Nanobody mutations against an ester cyclase from Halobacteria

Target sequence: MAQATPSKHKQVIERYLEAFNEQDVDALPELVTEDVLVQGLIGADGDVNGIEEYGEWWTETLSGIPDAHIELEDYFESGEKVAARWTFTGTQENDLFDIPATNRSFEITGLAIFRMEDEKIAEKRYQQDDLGMLQQLGIVEEH

Starting nanobody, numbered sequentially along the chain: DVQLQASGGGSVQAGGSLRLSCVASQNIYSLYSVGWYRQVPGSQRERVALIISGILIYAGSVEGRFTISRDNAKNSIYLQMNNLKPEDSAVYYCRAYGPEPYWGQGTQVTVSS

Predicted starting complex, target first:
Amino acid sequence: MAQATPSKHKQVIERYLEAFNEQDVDALPELVTEDVLVQGLIGADGDVNGIEEYGEWWTETLSGIPDAHIELEDYFESGEKVAARWTFTGTQENDLFDIPATNRSFEITGLAIFRMEDEKIAEKRYQQDDLGMLQQLGIVEEH
Amino acid sequence: DVQLQASGGGSVQAGGSLRLSCVASQNIYSLYSVGWYRQVPGSQRERVALIISGILIYAGSVEGRFTISRDNAKNSIYLQMNNLKPEDSAVYYCRAYGPEPYWGQGTQVTVSS
């Protein structure tokens, strides 16, 4: 009983990343709010609103990149806000967002600010090297 | 179902310009990608231009001459085609994806000489 326990926010964020890495879309209802707002996702040209749309994005992404993996690099929290930085890796083995399978791998970095609400993710604002991902997949020429 | 209607095709001389428009029957805010494809009889449709996450992707044969854009408020996708060549002659189709594909009916572009 003397061992330190991660903060409740950190426990949710770690479980959320684990669920993505395990391709466990069915875990989303325990991790995000029903009206979750996500901004900045590759393949979305605007806000993703609500758990149903966000689950569809997970399904599309994990189908295209079956070995998708997010490794947490840095974590900070203050009040209900969390900032996290990660490395995202994978291989595009299937069609992804209307792009035919390339069978190429990528490694990019990203970060997000999360707003937590009642021990769930209510908002995620996302910046990731999406152009770098598309270049590594051979879809966009490097300059 | 989202219906896409492409228009703006026609006949022009080599070196000319055309602007294609594609209007969706419903809003297209949540779509993952939008693009233009073209097809010459006897060939598969080929991607000409694509927008994904604000990144513009062009076929090498049209880069520098064609410009894709979208206007979500007007449910519209555009292709500005400049310095047209005879090899650009084809039926042009707009396409939207997210997570279902939607195709427009084609509009013929014919570039003579």

All structures and binding effects described here are computed, not measured.

Candidate 1. The starting nanobody is the reference, meaning the best design so far. What happens when it receives Ser33Ala in CDR1 and Ile55Val in CDR2?

Prediction: Affinity is expected to fall sharply, and the reference stays. Binder Ile55 rests against target Asp130, Leu131 and Leu134, while binder Ser33 only grazes target Phe97 and Asp98. The candidate cannot be placed reliably, so its contacts are unknown. The shorter valine may cover the leucines less well.

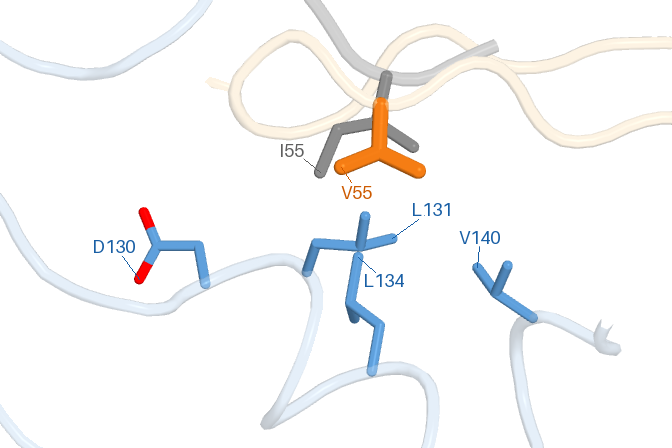
Ile55Val near target Asp130, Leu131 and Leu134, with the old side chain in gray, the new one in orange and target residues in blue. Dashes in these pictures mark polar contacts in a single prediction; the text counts only contacts that most of the models share.

Candidate 2. How do Arg95Tyr and Tyr97Leu, both in CDR3, affect binding?

Prediction: The predicted effect is strongly negative, and neither mutation is kept. Binder Arg95 forms a salt bridge with target Asp98. Binder Tyr97 hydrogen-bonds to target Glu60 and lies against target Phe97 and Asp98. No dependable binding geometry emerges, plausibly because the pair removes both a positive charge and a hydrogen-bond donor from these acidic partners.

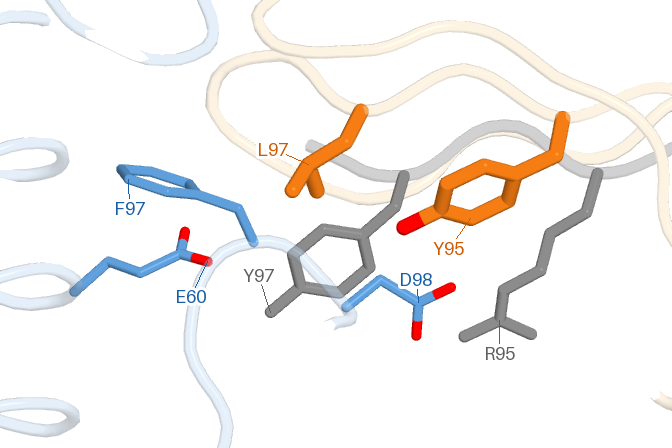
Arg95Tyr and Tyr97Leu with target Glu60, Phe97 and Asp98.

Candidate 3. What follows from Tyr29Val and Ser33Leu in CDR1?

Prediction: Predicted affinity decreases steeply, leaving the reference unchanged. Binder Tyr29 only brushes target Asp45 and Gly46, and binder Ser33 makes similarly light contact with target Phe97 and Asp98. Losing so little does not explain why the placement becomes uncertain, though leucine may be too bulky for position 33.

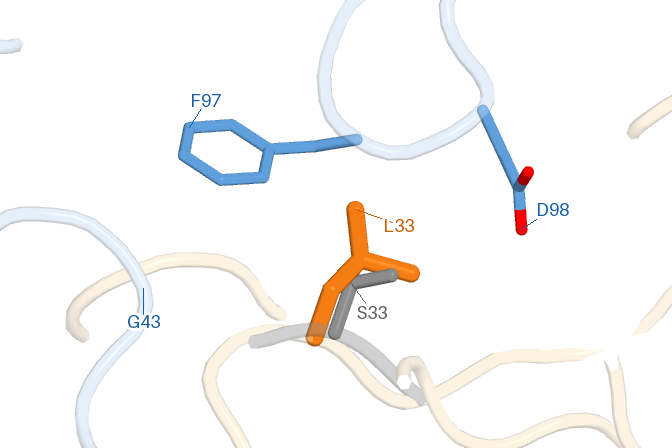
Ser33Leu beside target Gly43, Phe97 and Asp98.

Candidate 4. What is the effect of Ser30Asn with Tyr32Ser, also in CDR1?

Prediction: The pair is predicted to impair binding severely and is dropped. Binder Ser30 hardly meets target Glu53, whereas binder Tyr32 spans target Gly43, Glu60 and Phe97. Serine cannot fill the space of that ring, which may be why no reliable complex is found.

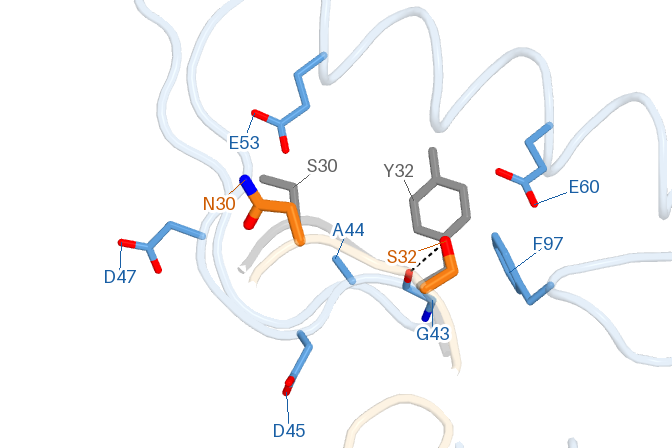
Ser30Asn and Tyr32Ser among target residues including Gly43, Glu53, Glu60 and Phe97.

Candidate 5. How does CDR3 respond to Tyr97Lys and Gly98Tyr?

Prediction: These mutations are expected to reduce affinity greatly, so the reference holds. Lysine could in principle pair with target Glu60, but it lacks the flat ring that binder Tyr97 sets against target Phe97. Binder Gly98 has no steady contact, and tyrosine adds considerable bulk there. The candidate's position on the target is unresolved, so either change could be responsible.

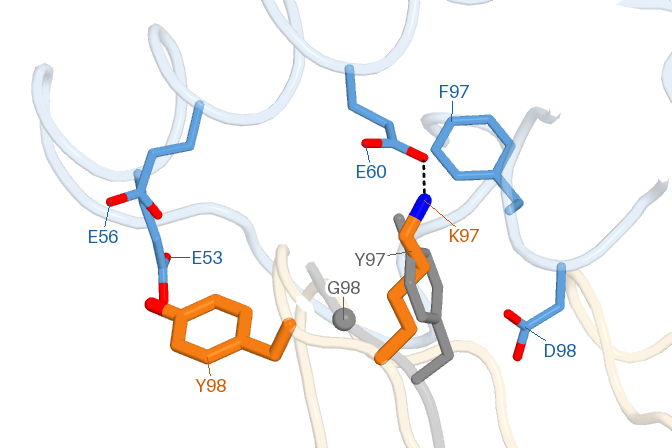
Tyr97Lys and Gly98Tyr near target Glu56, Glu60, Phe97 and Asp98.

Candidate 6. What do Leu31Phe and Ser33Thr in CDR1 do?

Prediction: Predicted affinity increases, and this candidate becomes the reference. Binder Thr33 settles against target Phe97, which serine only grazed, and binder Ile52 gains contact with target Ile42. Binder Phe31, like the leucine before it, just skims target Gly43 and Asp45. Threonine's extra methyl group may fill a small gap by the target's aromatic ring, but the gain belongs to the pair.

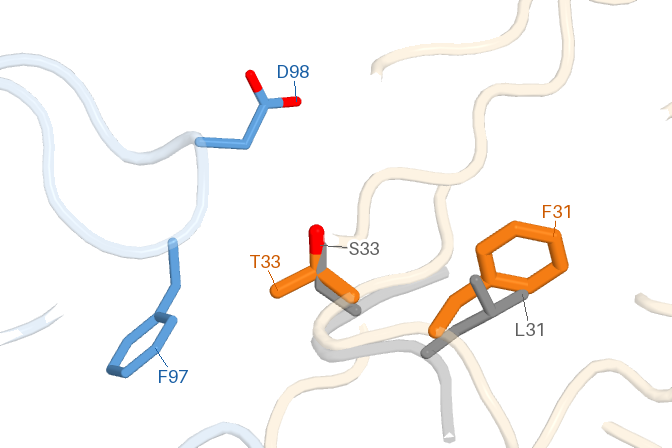
Leu31Phe and Ser33Thr, shown with target Phe97 and Asp98.

Candidate 7. What happens with Tyr32Thr in CDR1 and Ile55Leu in CDR2?

Prediction: The predicted effect is negative and large, and both are discarded. No trustworthy complex is obtained. Threonine is probably too short to replace binder Tyr32 across target Gly43, Glu60 and Phe97. Leucine keeps binder position 55 hydrophobic, but its different branching may alter the fit against target Leu131 and Leu134.

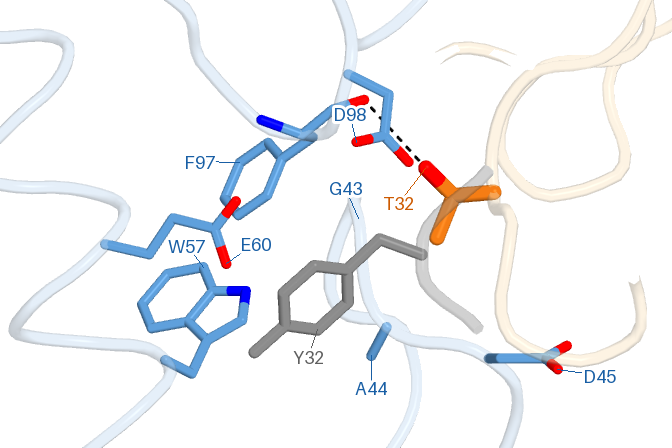
Tyr32Thr amid target Gly43, Trp57, Glu60 and Phe97.

Candidate 8. How does Tyr32His in CDR1 fare alongside Arg95Tyr in CDR3?

Prediction: Binding is predicted to be badly impaired, and the reference remains. Histidine keeps a ring at binder position 32, but a smaller, more polar one for contacting target Phe97. Tyrosine at binder position 95 cannot form arginine's salt bridge with target Asp98. Either loss might account for the uncertain placement.

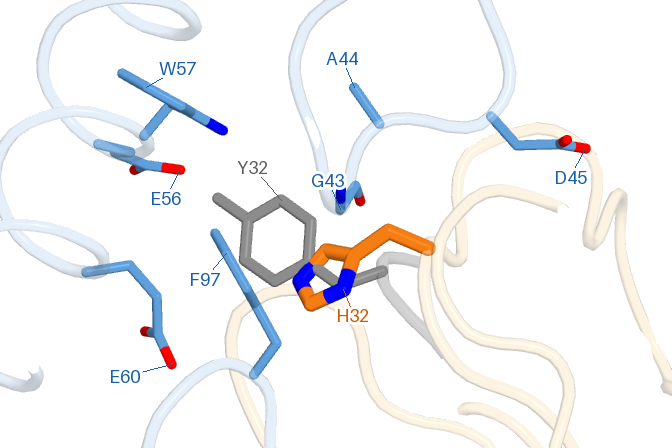
Tyr32His laid onto the earlier design's pose, near target Gly43, Trp57, Glu60 and Phe97.

Candidate 9. What results from Tyr29Arg in CDR1 and Ile57Val in CDR2?

Prediction: The pair is expected to enhance affinity, and both mutations enter the reference. By now binder Tyr29 leans on target Asp45. Arginine instead forms a salt bridge with it, hydrogen-bonds to its backbone and contacts target Gly46. Binder Val57 keeps isoleucine's contact with target Ile139 but loses Val140, while binder Tyr32 gains target Trp57. The new charge pairing is a plausible cause, although it is not tested alone.

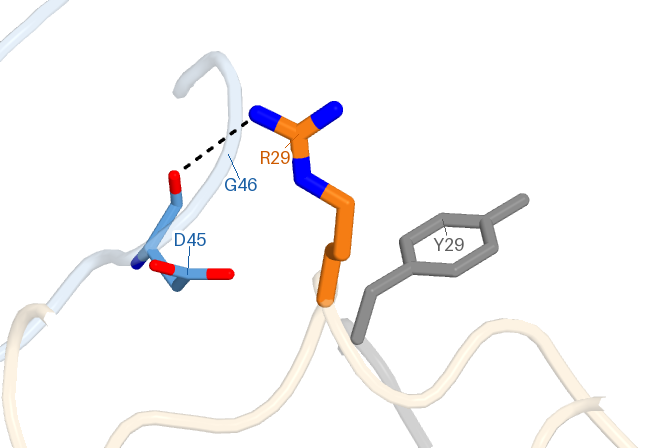
Tyr29Arg next to target Asp45 and Gly46.

Candidate 10. What is the outcome of Tyr32Phe in CDR1 with Arg95Tyr in CDR3?

Prediction: Predicted affinity drops a long way, so neither is adopted. Binder Tyr32 now hydrogen-bonds to the backbone of target Trp57, and phenylalanine has no hydroxyl to offer. The salt bridge from binder Arg95 to target Asp98 is also forfeited. The candidate finds no clear position, and the two losses cannot be separated.

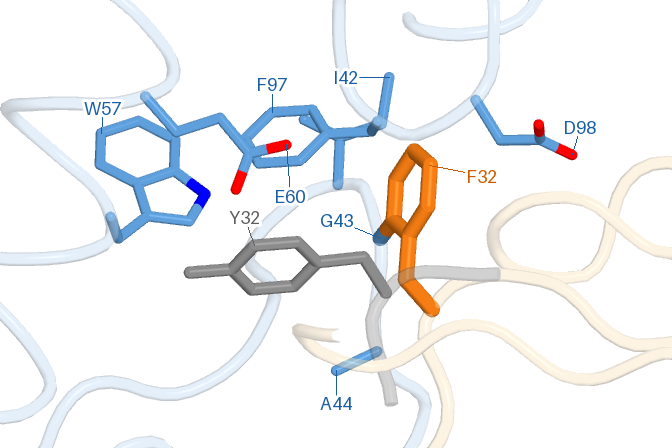
Tyr32Phe with target Gly43, Trp57, Glu60 and Phe97.

Candidate 11. And if Tyr32Phe is paired with Val57Tyr in CDR2?

Prediction: The predicted effect is heavily negative, and the reference is retained. The nanobody shifts on the target. Binder Phe32 contacts target Ile42, Trp57 and Phe97, but loses Gly43, Glu60 and the backbone hydrogen bond. Binder Tyr57 only brushes target Ile139, where valine sat closely.

Binder Arg29 loses its salt bridge and its contact with target Gly46, and binder Thr33 moves from target Phe97 to Asp98. New contacts from binder Ile52 to target Leu134 and binder Ser53 to target Asp130 apparently do not compensate. The missing hydroxyl or the added bulk could drive the shift.

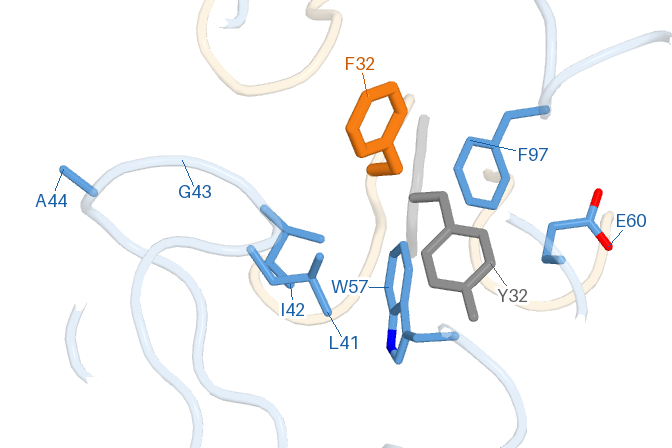
Tyr32Phe among target Ile42, Gly43, Trp57, Glu60 and Phe97.

Candidate 12. What do Arg29Leu and Tyr32His in CDR1 bring?

Prediction: They are expected to reduce affinity substantially and are set aside. Leucine can supply neither the salt bridge nor the side-chain hydrogen bonding that binder Arg29 offers target Asp45. Histidine probably falls short of tyrosine's reach between target Gly43, Trp57, Glu60 and Phe97. No credible arrangement is found in which to check this.

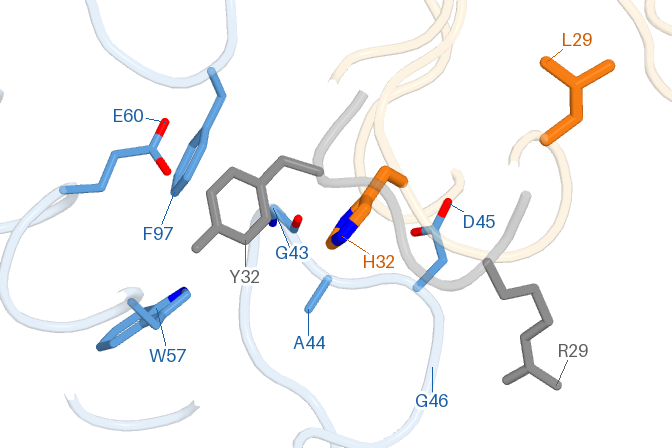
Arg29Leu and Tyr32His near target Asp45, Gly46, Trp57, Glu60 and Phe97.

Candidate 13. How do Thr33Leu in CDR1 and Ile55Arg in CDR2 compare with the reference?

Prediction: A large decrease in affinity is predicted, so the reference stands. Leucine may crowd the spot where binder Thr33 meets target Phe97. Arginine at binder position 55 could in principle reach target Asp130, but it also brings charge to the hydrophobic target Leu131 and Leu134. The candidate's binding geometry is too uncertain to confirm either idea.

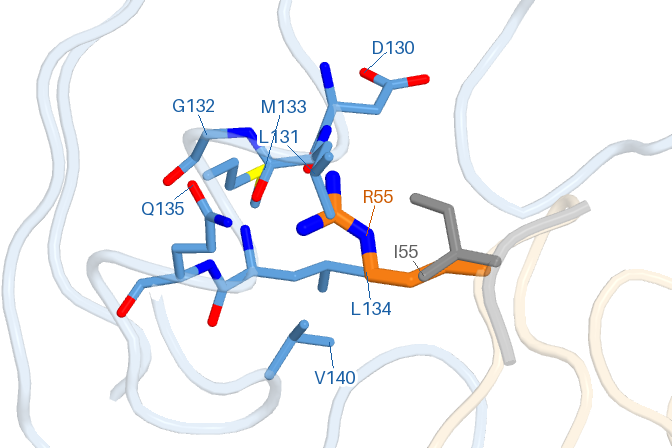
Ile55Arg laid onto the earlier design's pose, by target Asp130, Leu131 and Leu134.

Candidate 14. What is the effect of Gly98Arg and Pro99Gly in CDR3?

Prediction: The pair is predicted to improve binding and is carried into the reference. Binder Arg98 forms a salt bridge with target Glu56, where glycine had no steady partner. Binder Pro99 lay against that glutamate, while its replacement only grazes target Glu60. Glycine may give the arginine room and flexibility, so the two could work together.

Binder Thr33 also gains a hydrogen bond to the backbone of target Phe97, and binder Ile52 gains contact with target Ile99. Binder Arg29 loses target Gly46, and binder Tyr37 loses a hydrogen bond to target Asp98.

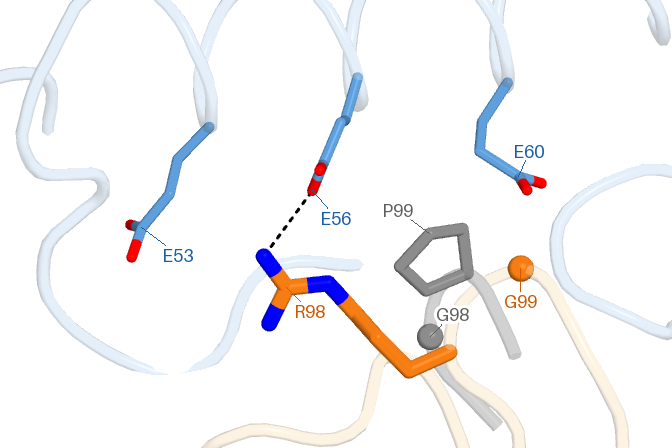
Gly98Arg and Pro99Gly beside target Glu53, Glu56 and Glu60.

Candidate 15. What follows from Tyr97Phe and Gly99Tyr in CDR3?

Prediction: Predicted affinity decreases greatly, and neither mutation is kept. Binder Phe97 still lies against target Phe97 and Asp98, but without a hydroxyl it loses target Glu60. Binder Tyr99 contacts and hydrogen-bonds to target Glu56, and binder Arg98 gains a salt bridge with target Glu53.

However, binder Thr33 loses its backbone hydrogen bond, and binder Ile52 parts from target Gly43. The lost interactions seem to matter more than the new ones.

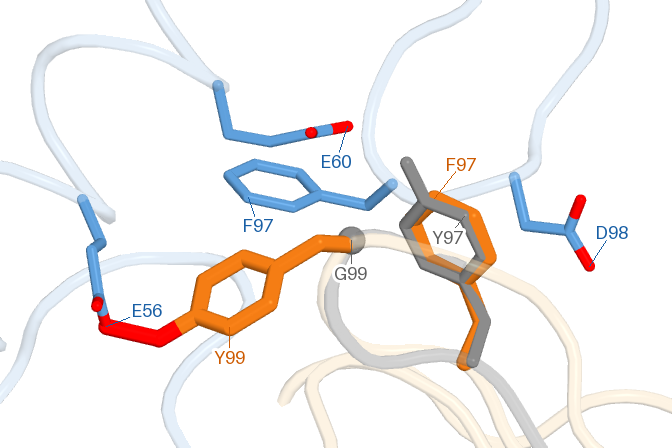
Tyr97Phe and Gly99Tyr with target Glu56, Glu60, Phe97 and Asp98.

Candidate 16. What happens with Ser53Thr in CDR2 and Tyr97Asp in CDR3?

Prediction: The predicted effect is strongly negative, and the reference is unchanged. Binder Ser53 hydrogen-bonds to the backbone of target Gly43. Threonine keeps the hydroxyl but adds a methyl that may not fit. Aspartate at binder position 97 removes the ring and puts negative charge near target Glu60 and Asp98, a likely reason that no settled complex emerges.

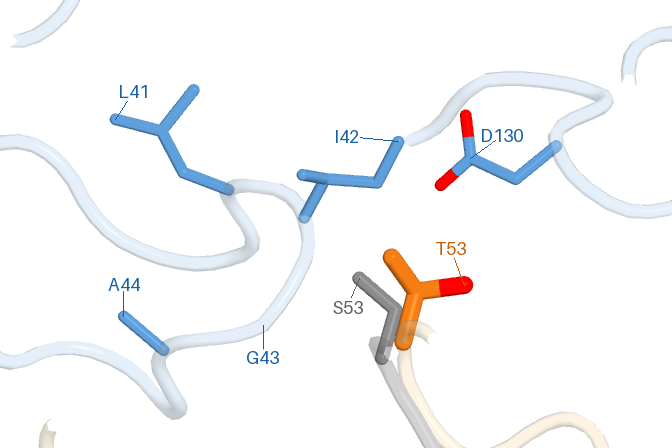
Ser53Thr near target Ile42, Gly43 and Asp130.

The best design overall is candidate 14, which carries Tyr29Arg, Leu31Phe, Ser33Thr, Ile57Val, Gly98Arg and Pro99Gly. Its predicted affinity is far above that of the starting nanobody, and its interface is modelled with confidence.

Final sequence: DVQLQASGGGSVQAGGSLRLSCVASQNIRSFYTVGWYRQVPGSQRERVALIISGILVYAGSVEGRFTISRDNAKNSIYLQMNNLKPEDSAVYYCRAYRGEPYWGQGTQVTVSS

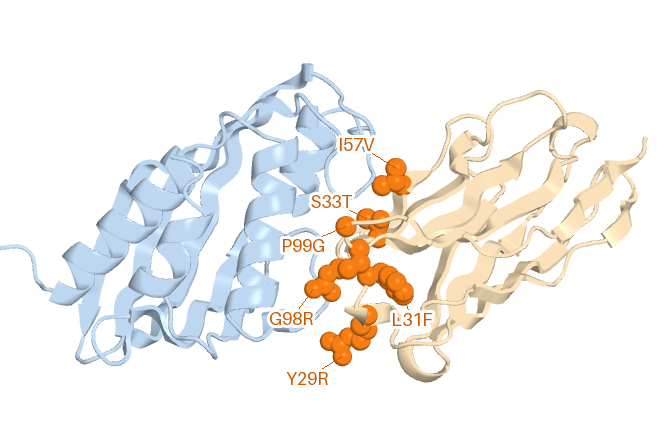
The final complex, with the target in pale blue, the binder in pale orange and the side chains that differ from the start as orange spheres.

What does this target want from a binder? The predictions favor positive charges facing its acidic residues: binder Arg29 and framework Arg70 at target Asp45, binder Arg95 at target Asp98, and binder Arg98 at target Glu56, with glycine following at binder position 99. They also favor tyrosines at binder positions 32 and 97, both against target Phe97 and Glu60, and a compact threonine at 33.

In CDR2, the favored binder residues are Ser53 for a hydrogen bond to the backbone of target Gly43, and aliphatic side chains for the hydrophobic surfaces. Binder Leu50 and Ile52 cover target Ile99, binder Ile55 covers target Leu131 and Leu134, and binder Val57 meets target Ile139.

The predictions argue against replacing either tyrosine, even with phenylalanine, removing the charge at binder position 29 or 95, altering Ile55, adding bulk at 33 or 57, or placing an acid at 97. Because every candidate changes two residues, these preferences are inferred from pairs, and no single mutation's effect is isolated.